How does a small helical protein hold on to a surface that is rich in negative charge but offers few large side chains to grip? The site considered here, on the head decoration protein from Pseudomonadota, poses that problem. Its acidic groups lose favorable contact with water when they are covered, so a binder has to offer them something in return. Between them lie small residues that give a partner little to hold. Every binding effect described here is a computed prediction, and none has been measured.

Target, head decoration protein (the sequence may be one domain of it): MAAITADRNTPIRAAEDFEYPVDAGKKIYAGALVVVDTVDNLAKPAVTATTGRCVGVAQALADNSAGADGDVTVKVRRGCFLFKNSAAGDLVDLGDVGLDCYIVDDQTVAKTNGTNTRSVAGKVRDVDADGVWVEI
Starting binder, 67 residues: DRAIIISLYSFFLSYYEYNKRILNGLKRIAKTNPPKGIKEKIEKIIKKLKKIIDILTEIIRILINLA

Modelled complex:
Amino acid sequence: MAAITADRNTPIRAAEDFEYPVDAGKKIYAGALVVVDTVDNLAKPAVTATTGRCVGVAQALADNSAGADGDVTVKVRRGCFLFKNSAAGDLVDLGDVGLDCYIVDDQTVAKTNGTNTRSVAGKVRDVDADGVWVEI
Amino acid sequence: DRAIIISLYSFFLSYYEYNKRILNGLKRIAKTNPPKGIKEKIEKIIKKLKKIIDILTEIIRILINLA
Repeated sequence: MAAITADRNTPIRAAEDFEYPVDAGKKIYAGALVVVDTVDNLAKPAVTATTGRCVGVAQALADNSAGADGDVTVKVRRGCFLFKNSAAGDLVDLGDVGLDCYIVDDQTVAKTNGTNTRSVAGKVRDVDADGVWVEI
Repeated sequence: DRAIIISLYSFFLSYYEYNKRILNGLKRIAKTNPPKGIKEKIEKIIKKLKKIIDILTEIIRILINLA
């Protein structure tokens, strides 16, 4: 392997929409928060786990319930999305704007990493009565 | 001991990958429409194997957190 020695025309694409192979046996609903898991590099619905690389929100149902690894792919979109807030010590509030929030499940975020049990969801952009606006 | 944790991580990751290969193989066999009695047995085995893989996933996540 070697570094380049001349100018490179690096291919470009929009940074909003991507597609990933889905884990065997998983079903990812449209609107769900999606991770690519470092354990196996497959897309999964977001859950409380330390290995989730948040990649966006599923744009359509991706049902791999009956499939092997990668038999179904999920289209995800990056952007700023509204998710459910947590409660008590995990309640995200305006003091958290600009900071990371953390995955609880595929529709819920929290203020803290749950004593090293959660993965980052994205950046908090706003909080209102309906939940937390998270930029992914 | 960090060396022990790394050794256990490597072992369980290999075990996870092996079980994942079995799961994927069984799911592909199930799609070939085997006789219903055989398909039902395969589906029961798949359910048990999913539970084993979930346990292995949890173990691996714990070991990553300890390392």

On the target, the acids are D23, D37, D40, D69 and D71, with one lysine, K44, among them. V39 and L42 add some greasy surface, T50 and T51 are small and polar, and A24, G25, A49, A66, G67 and A68 are smaller still. The binder meets this site with two helices. The model cannot place the starting binder on it with confidence, so its contacts cannot be read.

The first design carries T57H, in the binder's second helix. With no reliable placement of the parent sequence, what T57 touches is unknown. Would T57H hurt how this binder sticks to the target? No, it is predicted to help, by a clear margin, and H57 is carried forward. The modelled histidine hydrogen-bonds to the target's D37 and lies against D37 and V39. A plausible reason is that its ring is both polar and flat, so it can serve an acid and a greasy neighbor together.

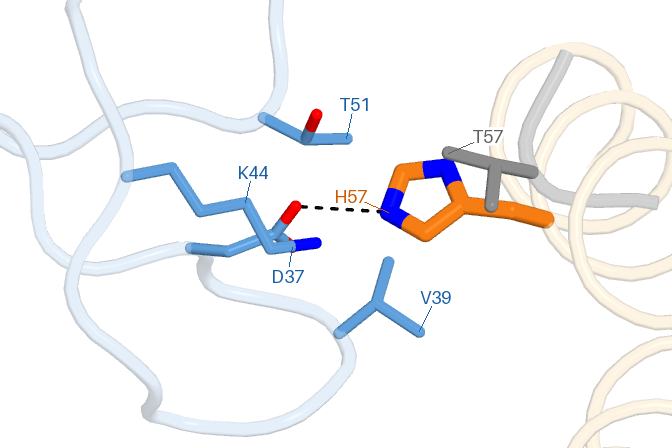
The T57H substitution in close-up, with the old side chain gray, the new one orange and target residues D37, V39, K44 and T51 blue. Throughout, dashed lines are the polar contacts of just the one model drawn; the text goes by what most predictions agree on, which may be fewer bonds.

K20 sits mid-way along the binder's first helix, where it forms salt bridges with the target's D23 and D69. Is binding to the target diminished in the K20H variant? Yes, the prediction is a large loss, and the parent sequence keeps its lysine. The model no longer finds a placement it trusts, so there are no new contacts to read. Histidine is shorter and mostly uncharged near neutral pH, so it probably answers the two acids less well.

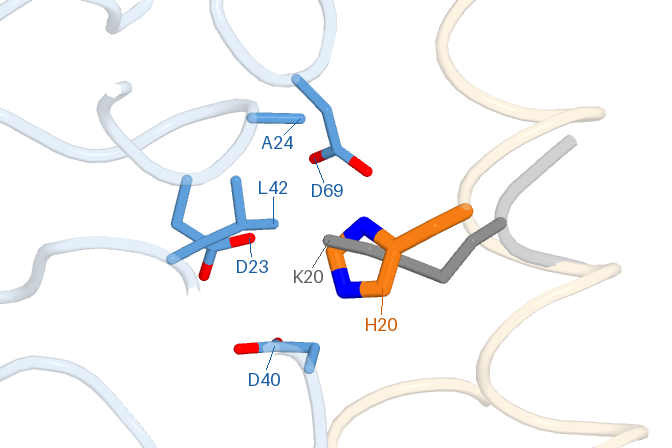
The K20H substitution laid onto the parent's pose, near target residues D23, A24, D40, L42 and D69.

One helical turn before K20, the binder's Y16 rests against the target's V39 and D40 and hydrogen-bonds to D40. In the computational model, does Y16K tighten or loosen the complex with the target? It loosens the complex, and severely, so Y16 stays. No dependable pose remains. Lysine's positive charge might seem welcome beside D40, but it brings no aromatic ring to cover V39, which may be what is missed.

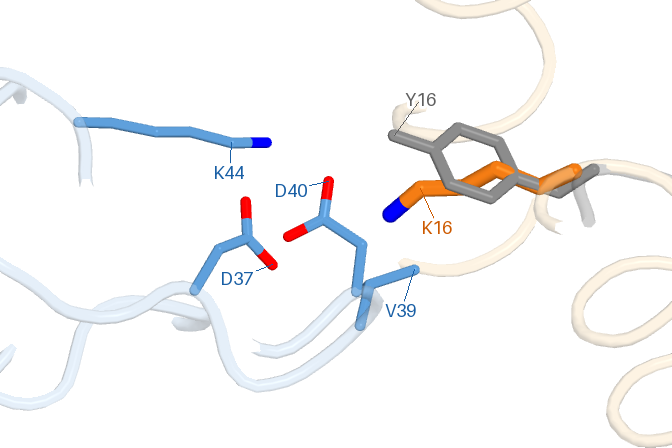
The Y16K substitution laid onto the parent's pose, near target residues D37, V39, D40 and K44.

L13, further toward the start of the first helix, makes only slight contact with the target's V39. Would L13A hurt how this binder sticks to the target? Yes, it is predicted to hurt, plainly though not drastically, and the leucine is retained. A13 has no lasting contact with the target. Alanine is much smaller, so the likely cost is a little lost greasy surface near V39.

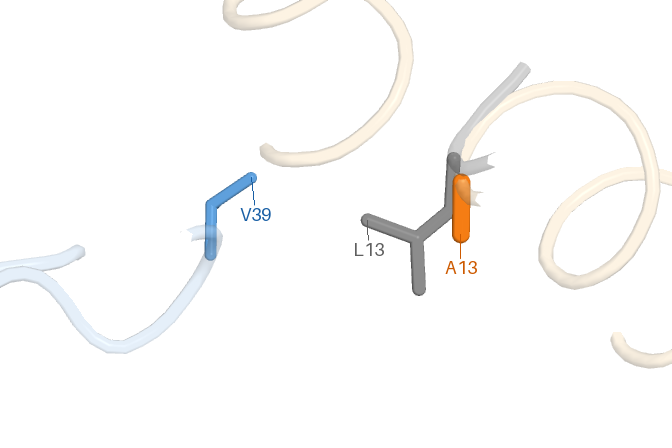
The L13A substitution in close-up, with target residue V39.

The same leucine, with the same light touch on V39, can also be exchanged for a side chain of equal size but different branching. Is binding to the target diminished in the L13I variant? No, it is predicted to be essentially undiminished. Without a gain, the parent sequence remains as it is. I13 grazes V39 much as L13 does, which suggests that greasy bulk matters more here than its exact shape.

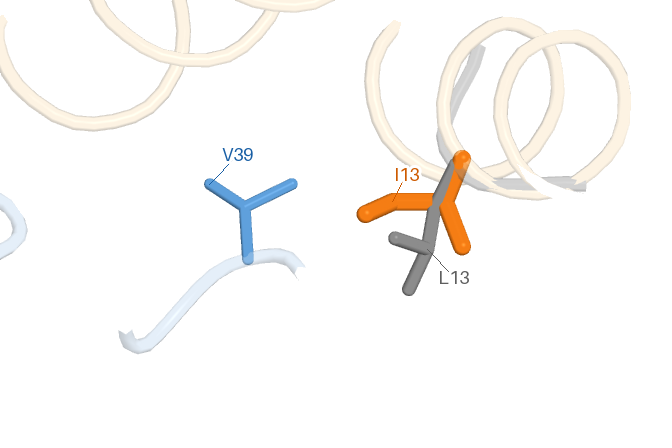
The L13I substitution in close-up, with target residue V39.

N24 lies one turn beyond K20 on the first helix. It nestles against the target's A68 and D69, and its side chain hydrogen-bonds both to D69's side chain and to its backbone. In the computational model, does N24K tighten or loosen the complex with the target? It loosens the complex by a large margin, and N24 is kept. The model loses its confident placement. Lysine is longer and charged, and probably cannot fit as asparagine does, even with an acid beside it.

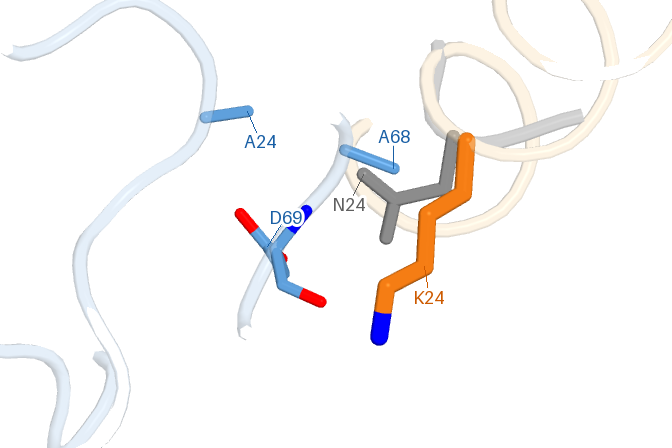
The N24K substitution laid onto the parent's pose, near target residues A24, A68 and D69.

R28, one turn further on, lies over the target's A68 and forms a salt bridge with D71. Would R28Q hurt how this binder sticks to the target? Yes, the predicted harm is large, and the arginine stays. Again no trustworthy pose is left. Glutamine is polar but uncharged, and also shorter, so it cannot make the salt bridge, which is a reasonable explanation for the loss.

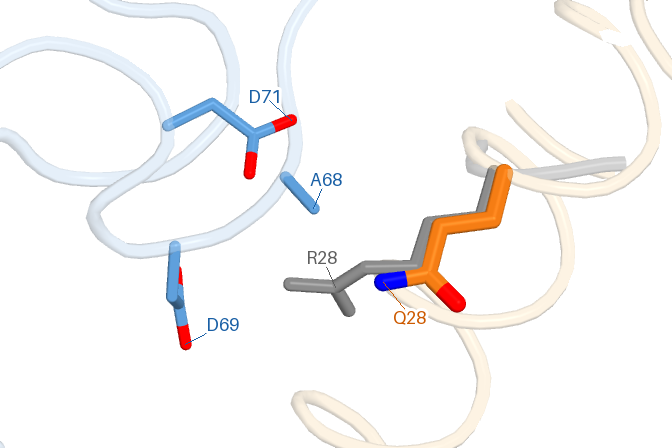
The R28Q substitution laid onto the parent's pose, near target residues A68, D69 and D71.

On the second helix, one turn after H57, the binder's R61 leans on the target's T51. Is binding to the target diminished in the R61E variant? No, it is predicted to be clearly enhanced, and E61 joins the parent sequence. The glutamate lies against A49 and T51 and hydrogen-bonds to T50, through both its side chain and its backbone. The binder's N65 also comes to rest on T50. The likely benefit is polar pairing with a threonine-rich patch that the arginine met only by packing.

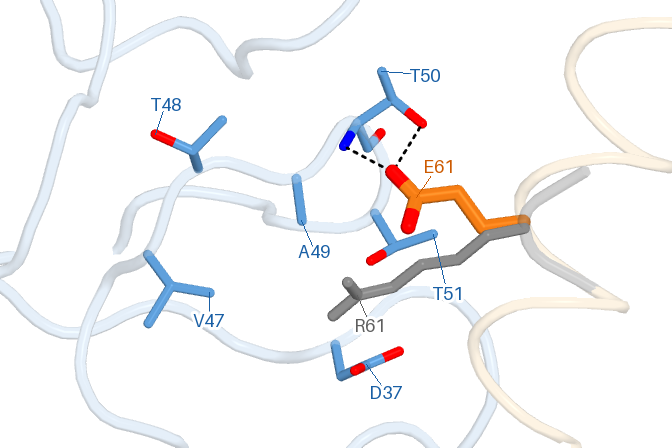
The R61E substitution in close-up, with target residues D37, V47, T48, A49, T50 and T51.

K20 comes up again, still bridging D23 and D69 on the target, and this time the replacement is aromatic. In the computational model, does K20Y tighten or loosen the complex with the target? It loosens the complex greatly, so K20 is left alone. No confident arrangement survives. Tyrosine has size and a polar hydroxyl but no positive charge, and the simplest inference is that the two acids are left without a charged partner.

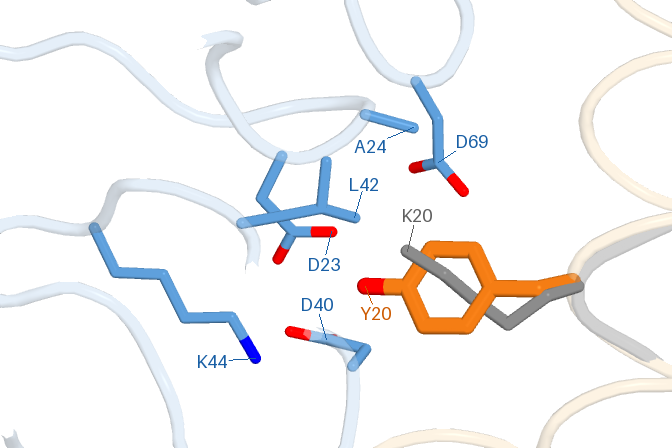
The K20Y substitution laid onto the parent's pose, near target residues D23, A24, D40, L42, K44 and D69.

What if the positive charge at position 20 is kept, and only its carrier changes? Would K20R, which replaces the lysine paired with D23 and D69, hurt how this binder sticks to the target? Yes, it is predicted to hurt plainly, though less than losing the charge does, and the parent sequence keeps K20. R20 still bridges D23 and D69, adds D40, and lies against D40 as well. It also sits close to the target's K44, and that repulsion between like charges may offset the extra contacts.

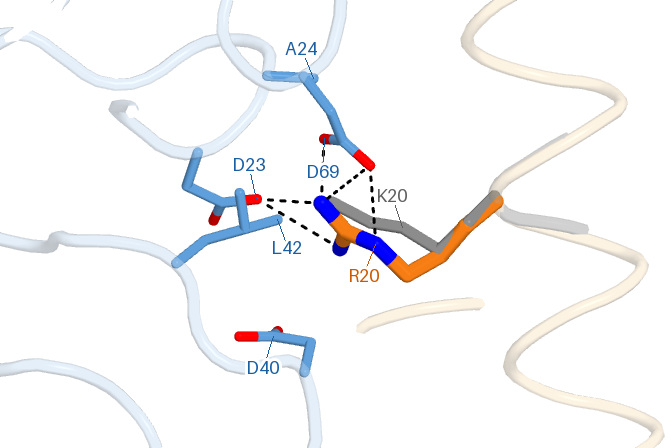
The K20R substitution in close-up, with target residues D23, A24, D40, L42 and D69.

H57, now part of the parent sequence, hydrogen-bonds to the target's D37 and covers parts of D37, V39 and T51. Is binding to the target diminished in the H57E variant? Yes, it is predicted to be greatly diminished, and the histidine remains. The model cannot settle the binder on the site. Glutamate would set a negative charge beside the negative D37, so repulsion is a likely cause.

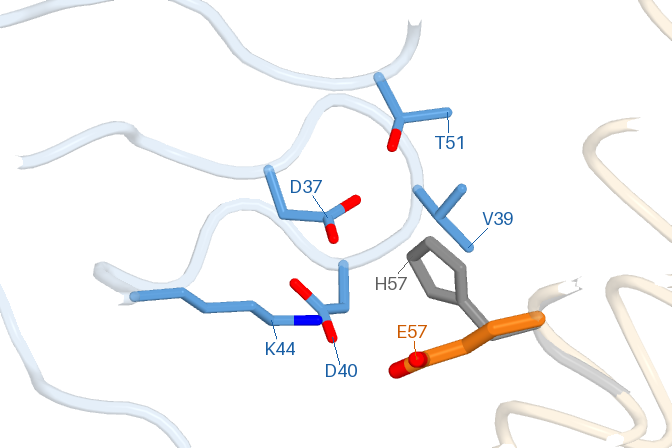
The H57E substitution laid onto the parent's pose, near target residues D37, V39, D40, K44 and T51.

The charge at position 20 can also be reversed, putting an acid where K20 bridges D23 and D69. In the computational model, does K20E tighten or loosen the complex with the target? It loosens the complex heavily, and K20 stays in place. There is no confident pose to inspect. The inference is direct: a glutamate here would face the target's aspartates with the same charge, turning attraction into repulsion.

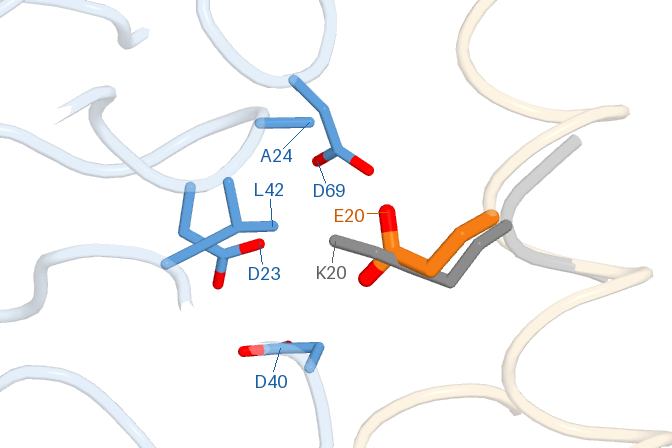
The K20E substitution laid onto the parent's pose, near target residues D23, A24, D40, L42 and D69.

R28 returns too, in a parent sequence that now has E61. Here the arginine still lies over A68, but the model no longer shows its salt bridge with D71. Would R28Q hurt how this binder sticks to the target in this setting? Yes, and the predicted harm is again large, so R28 is kept. The confident placement disappears once more. With no salt bridge in the parent's pose, the contacts explain this less fully; glutamine's smaller reach over A68 and its missing charge near acidic residues may both contribute.

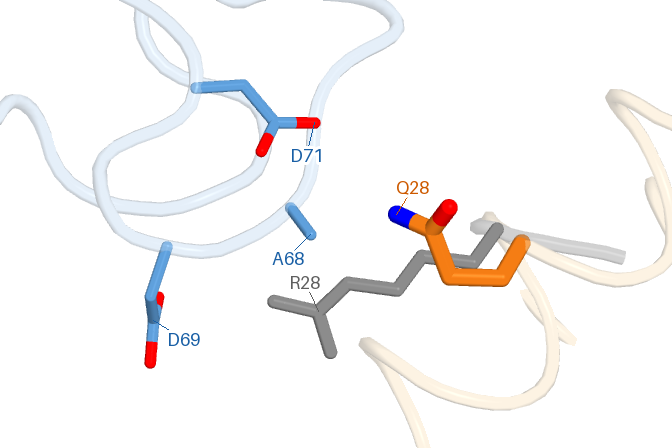
The R28Q substitution laid onto the later parent's pose, near target residues A68, D69 and D71.

E61 touches A49 and T51 and hydrogen-bonds to T50's side chain and backbone. Is binding to the target diminished in the E61H variant? Yes, the computed drop is large, and E61 is retained. H61 keeps a hydrogen bond to T50 and its contact with T51, but it loses A49 and the bond to T50's backbone. The binder's N65 also lets go of T50, where it had both packed and hydrogen-bonded. Histidine's bulkier ring probably suits this small patch less well than glutamate does.

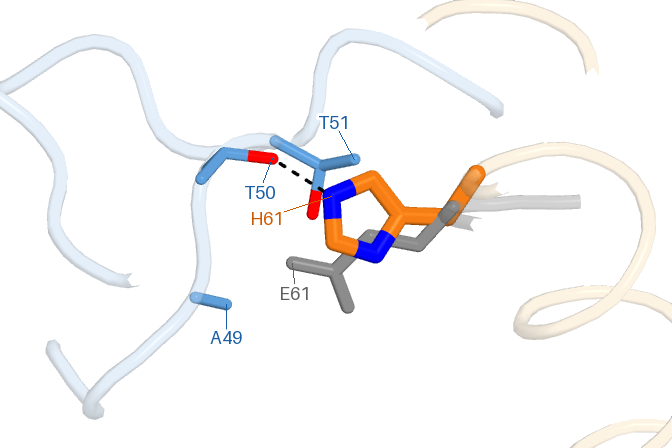
The E61H substitution in close-up, with target residues A49, T50 and T51.

Near the end of the first helix, the binder's K27 lies across the target's A24, G67 and A68, and its side chain hydrogen-bonds to the backbone of S65. In the computational model, does K27Y tighten or loosen the complex with the target? It tightens the complex clearly, and Y27 is carried forward. The hydrogen bond to S65 goes, while the contact spreads over A24, G25, A66, G67 and A68. A broad aromatic ring probably covers such small residues better than a slim lysine chain.

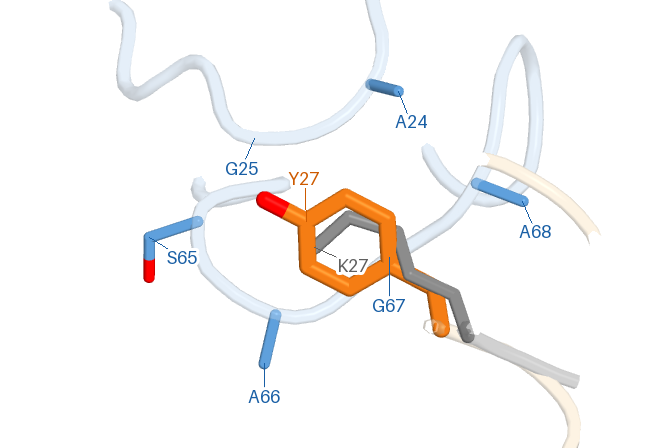
The K27Y substitution in close-up, with target residues A24, G25, S65, A66, G67 and A68.

The next design makes two substitutions together, E17R on the first helix and E58S on the second. Neither glutamate has a steady contact with the target. Would E17R and E58S hurt how this binder sticks to the target? No, together they are predicted to help clearly, and both enter the parent sequence. R17 and S58 touch nothing on the target either, though K20 gains a salt bridge with D40. Removing two negative charges from the binder may ease its approach to an acidic surface, but the contacts do not prove this, and the pair cannot be credited separately.

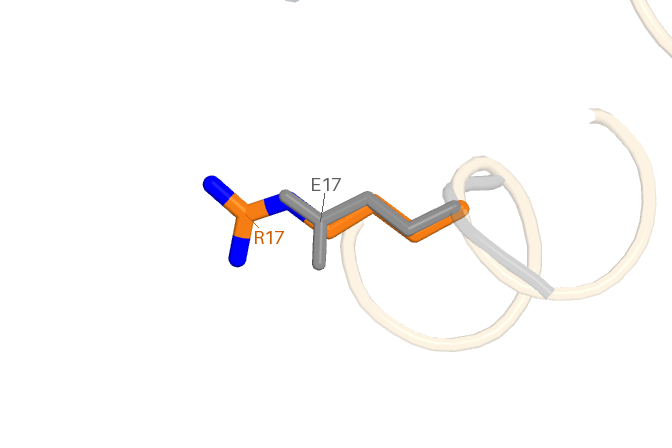
The E17R substitution in close-up, with no target residue close enough to be drawn.

Another pair follows: Y9K, early in the first helix, and K41G, early in the second. Neither original side chain holds on to the target. Is binding to the target diminished in the Y9K and K41G variant? No, the prediction is practically unchanged, and the parent sequence stands. K9 and G41 make no steady contact either, which fits the flat result. Because they are tested together, small opposing effects cannot be ruled out.

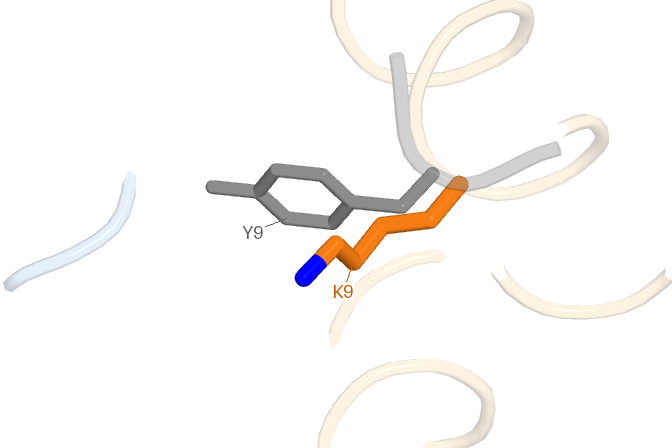
The Y9K substitution in close-up, with no target residue close enough to be drawn.

I55 sits on the second helix, just before the stretch that meets the target, and has no lasting contact of its own. In the computational model, does I55T tighten or loosen the complex with the target? Neither; the modelled complex is about as good as before, and the isoleucine is kept. T55 does not reach the target either, so exchanging a greasy side chain for a smaller polar one has no visible consequence at the interface.

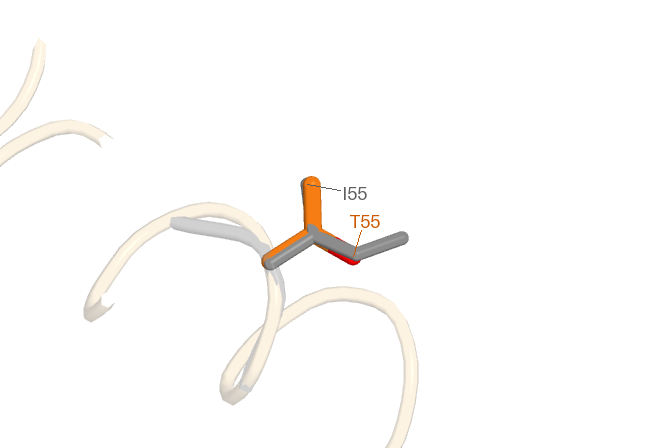
The I55T substitution in close-up, with no target residue close enough to be drawn.

The best design overall is therefore the parent sequence as it now stands, the starting binder plus T57H, R61E, K27Y, E17R and E58S. It is predicted to be far better than the start, and the model places it on the target with confidence.

Best design: DRAIIISLYSFFLSYYRYNKRILNGLYRIAKTNPPKGIKEKIEKIIKKLKKIIDILHSIIEILINLA

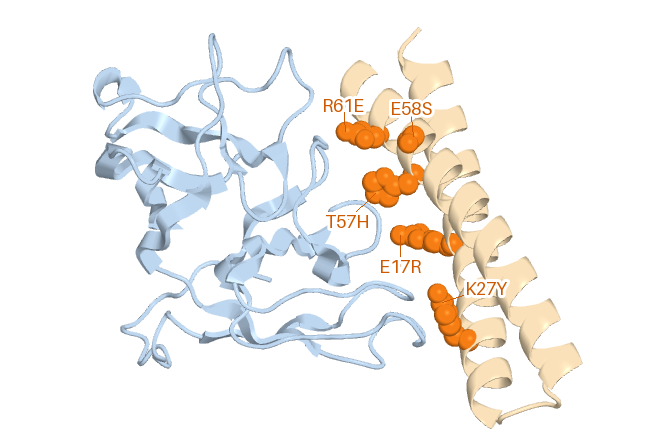
The whole complex, with the target pale blue, the binder pale orange, and the side chains that differ from the start shown as orange spheres.

What, then, does this target want from a binder? On the first helix, the predictions favor a lysine at position 20, among D23, D40 and D69. Neutral or negative replacements lose the pose, and even arginine does worse. They favor an arginine at 28 over glutamine, an aromatic ring at 27 to cover the small residues from A24 to A68, tyrosine at 16 for V39 and D40, and asparagine at 24 for A68 and D69. Position 13 accepts leucine or isoleucine, but not alanine without a cost.

On the second helix, they favor histidine at 57, against D37, V39 and T51, and glutamate at 61, on the threonine patch. N65 on T50, I60 on V39 and K31 with D71 complete the modelled interface, though no substitution tests them directly.

What should be avoided? Mainly, a negative charge facing the aspartates, as at 20 or 57. Yet E61 shows that an acid can serve where its neighbors are threonines. Nor is positive charge a cure-all, since lysine fails at 16 and 24 despite nearby acids. Away from the contacts, trading E17 and E58 for arginine and serine is favored only as a pair, and its cause stays uncertain.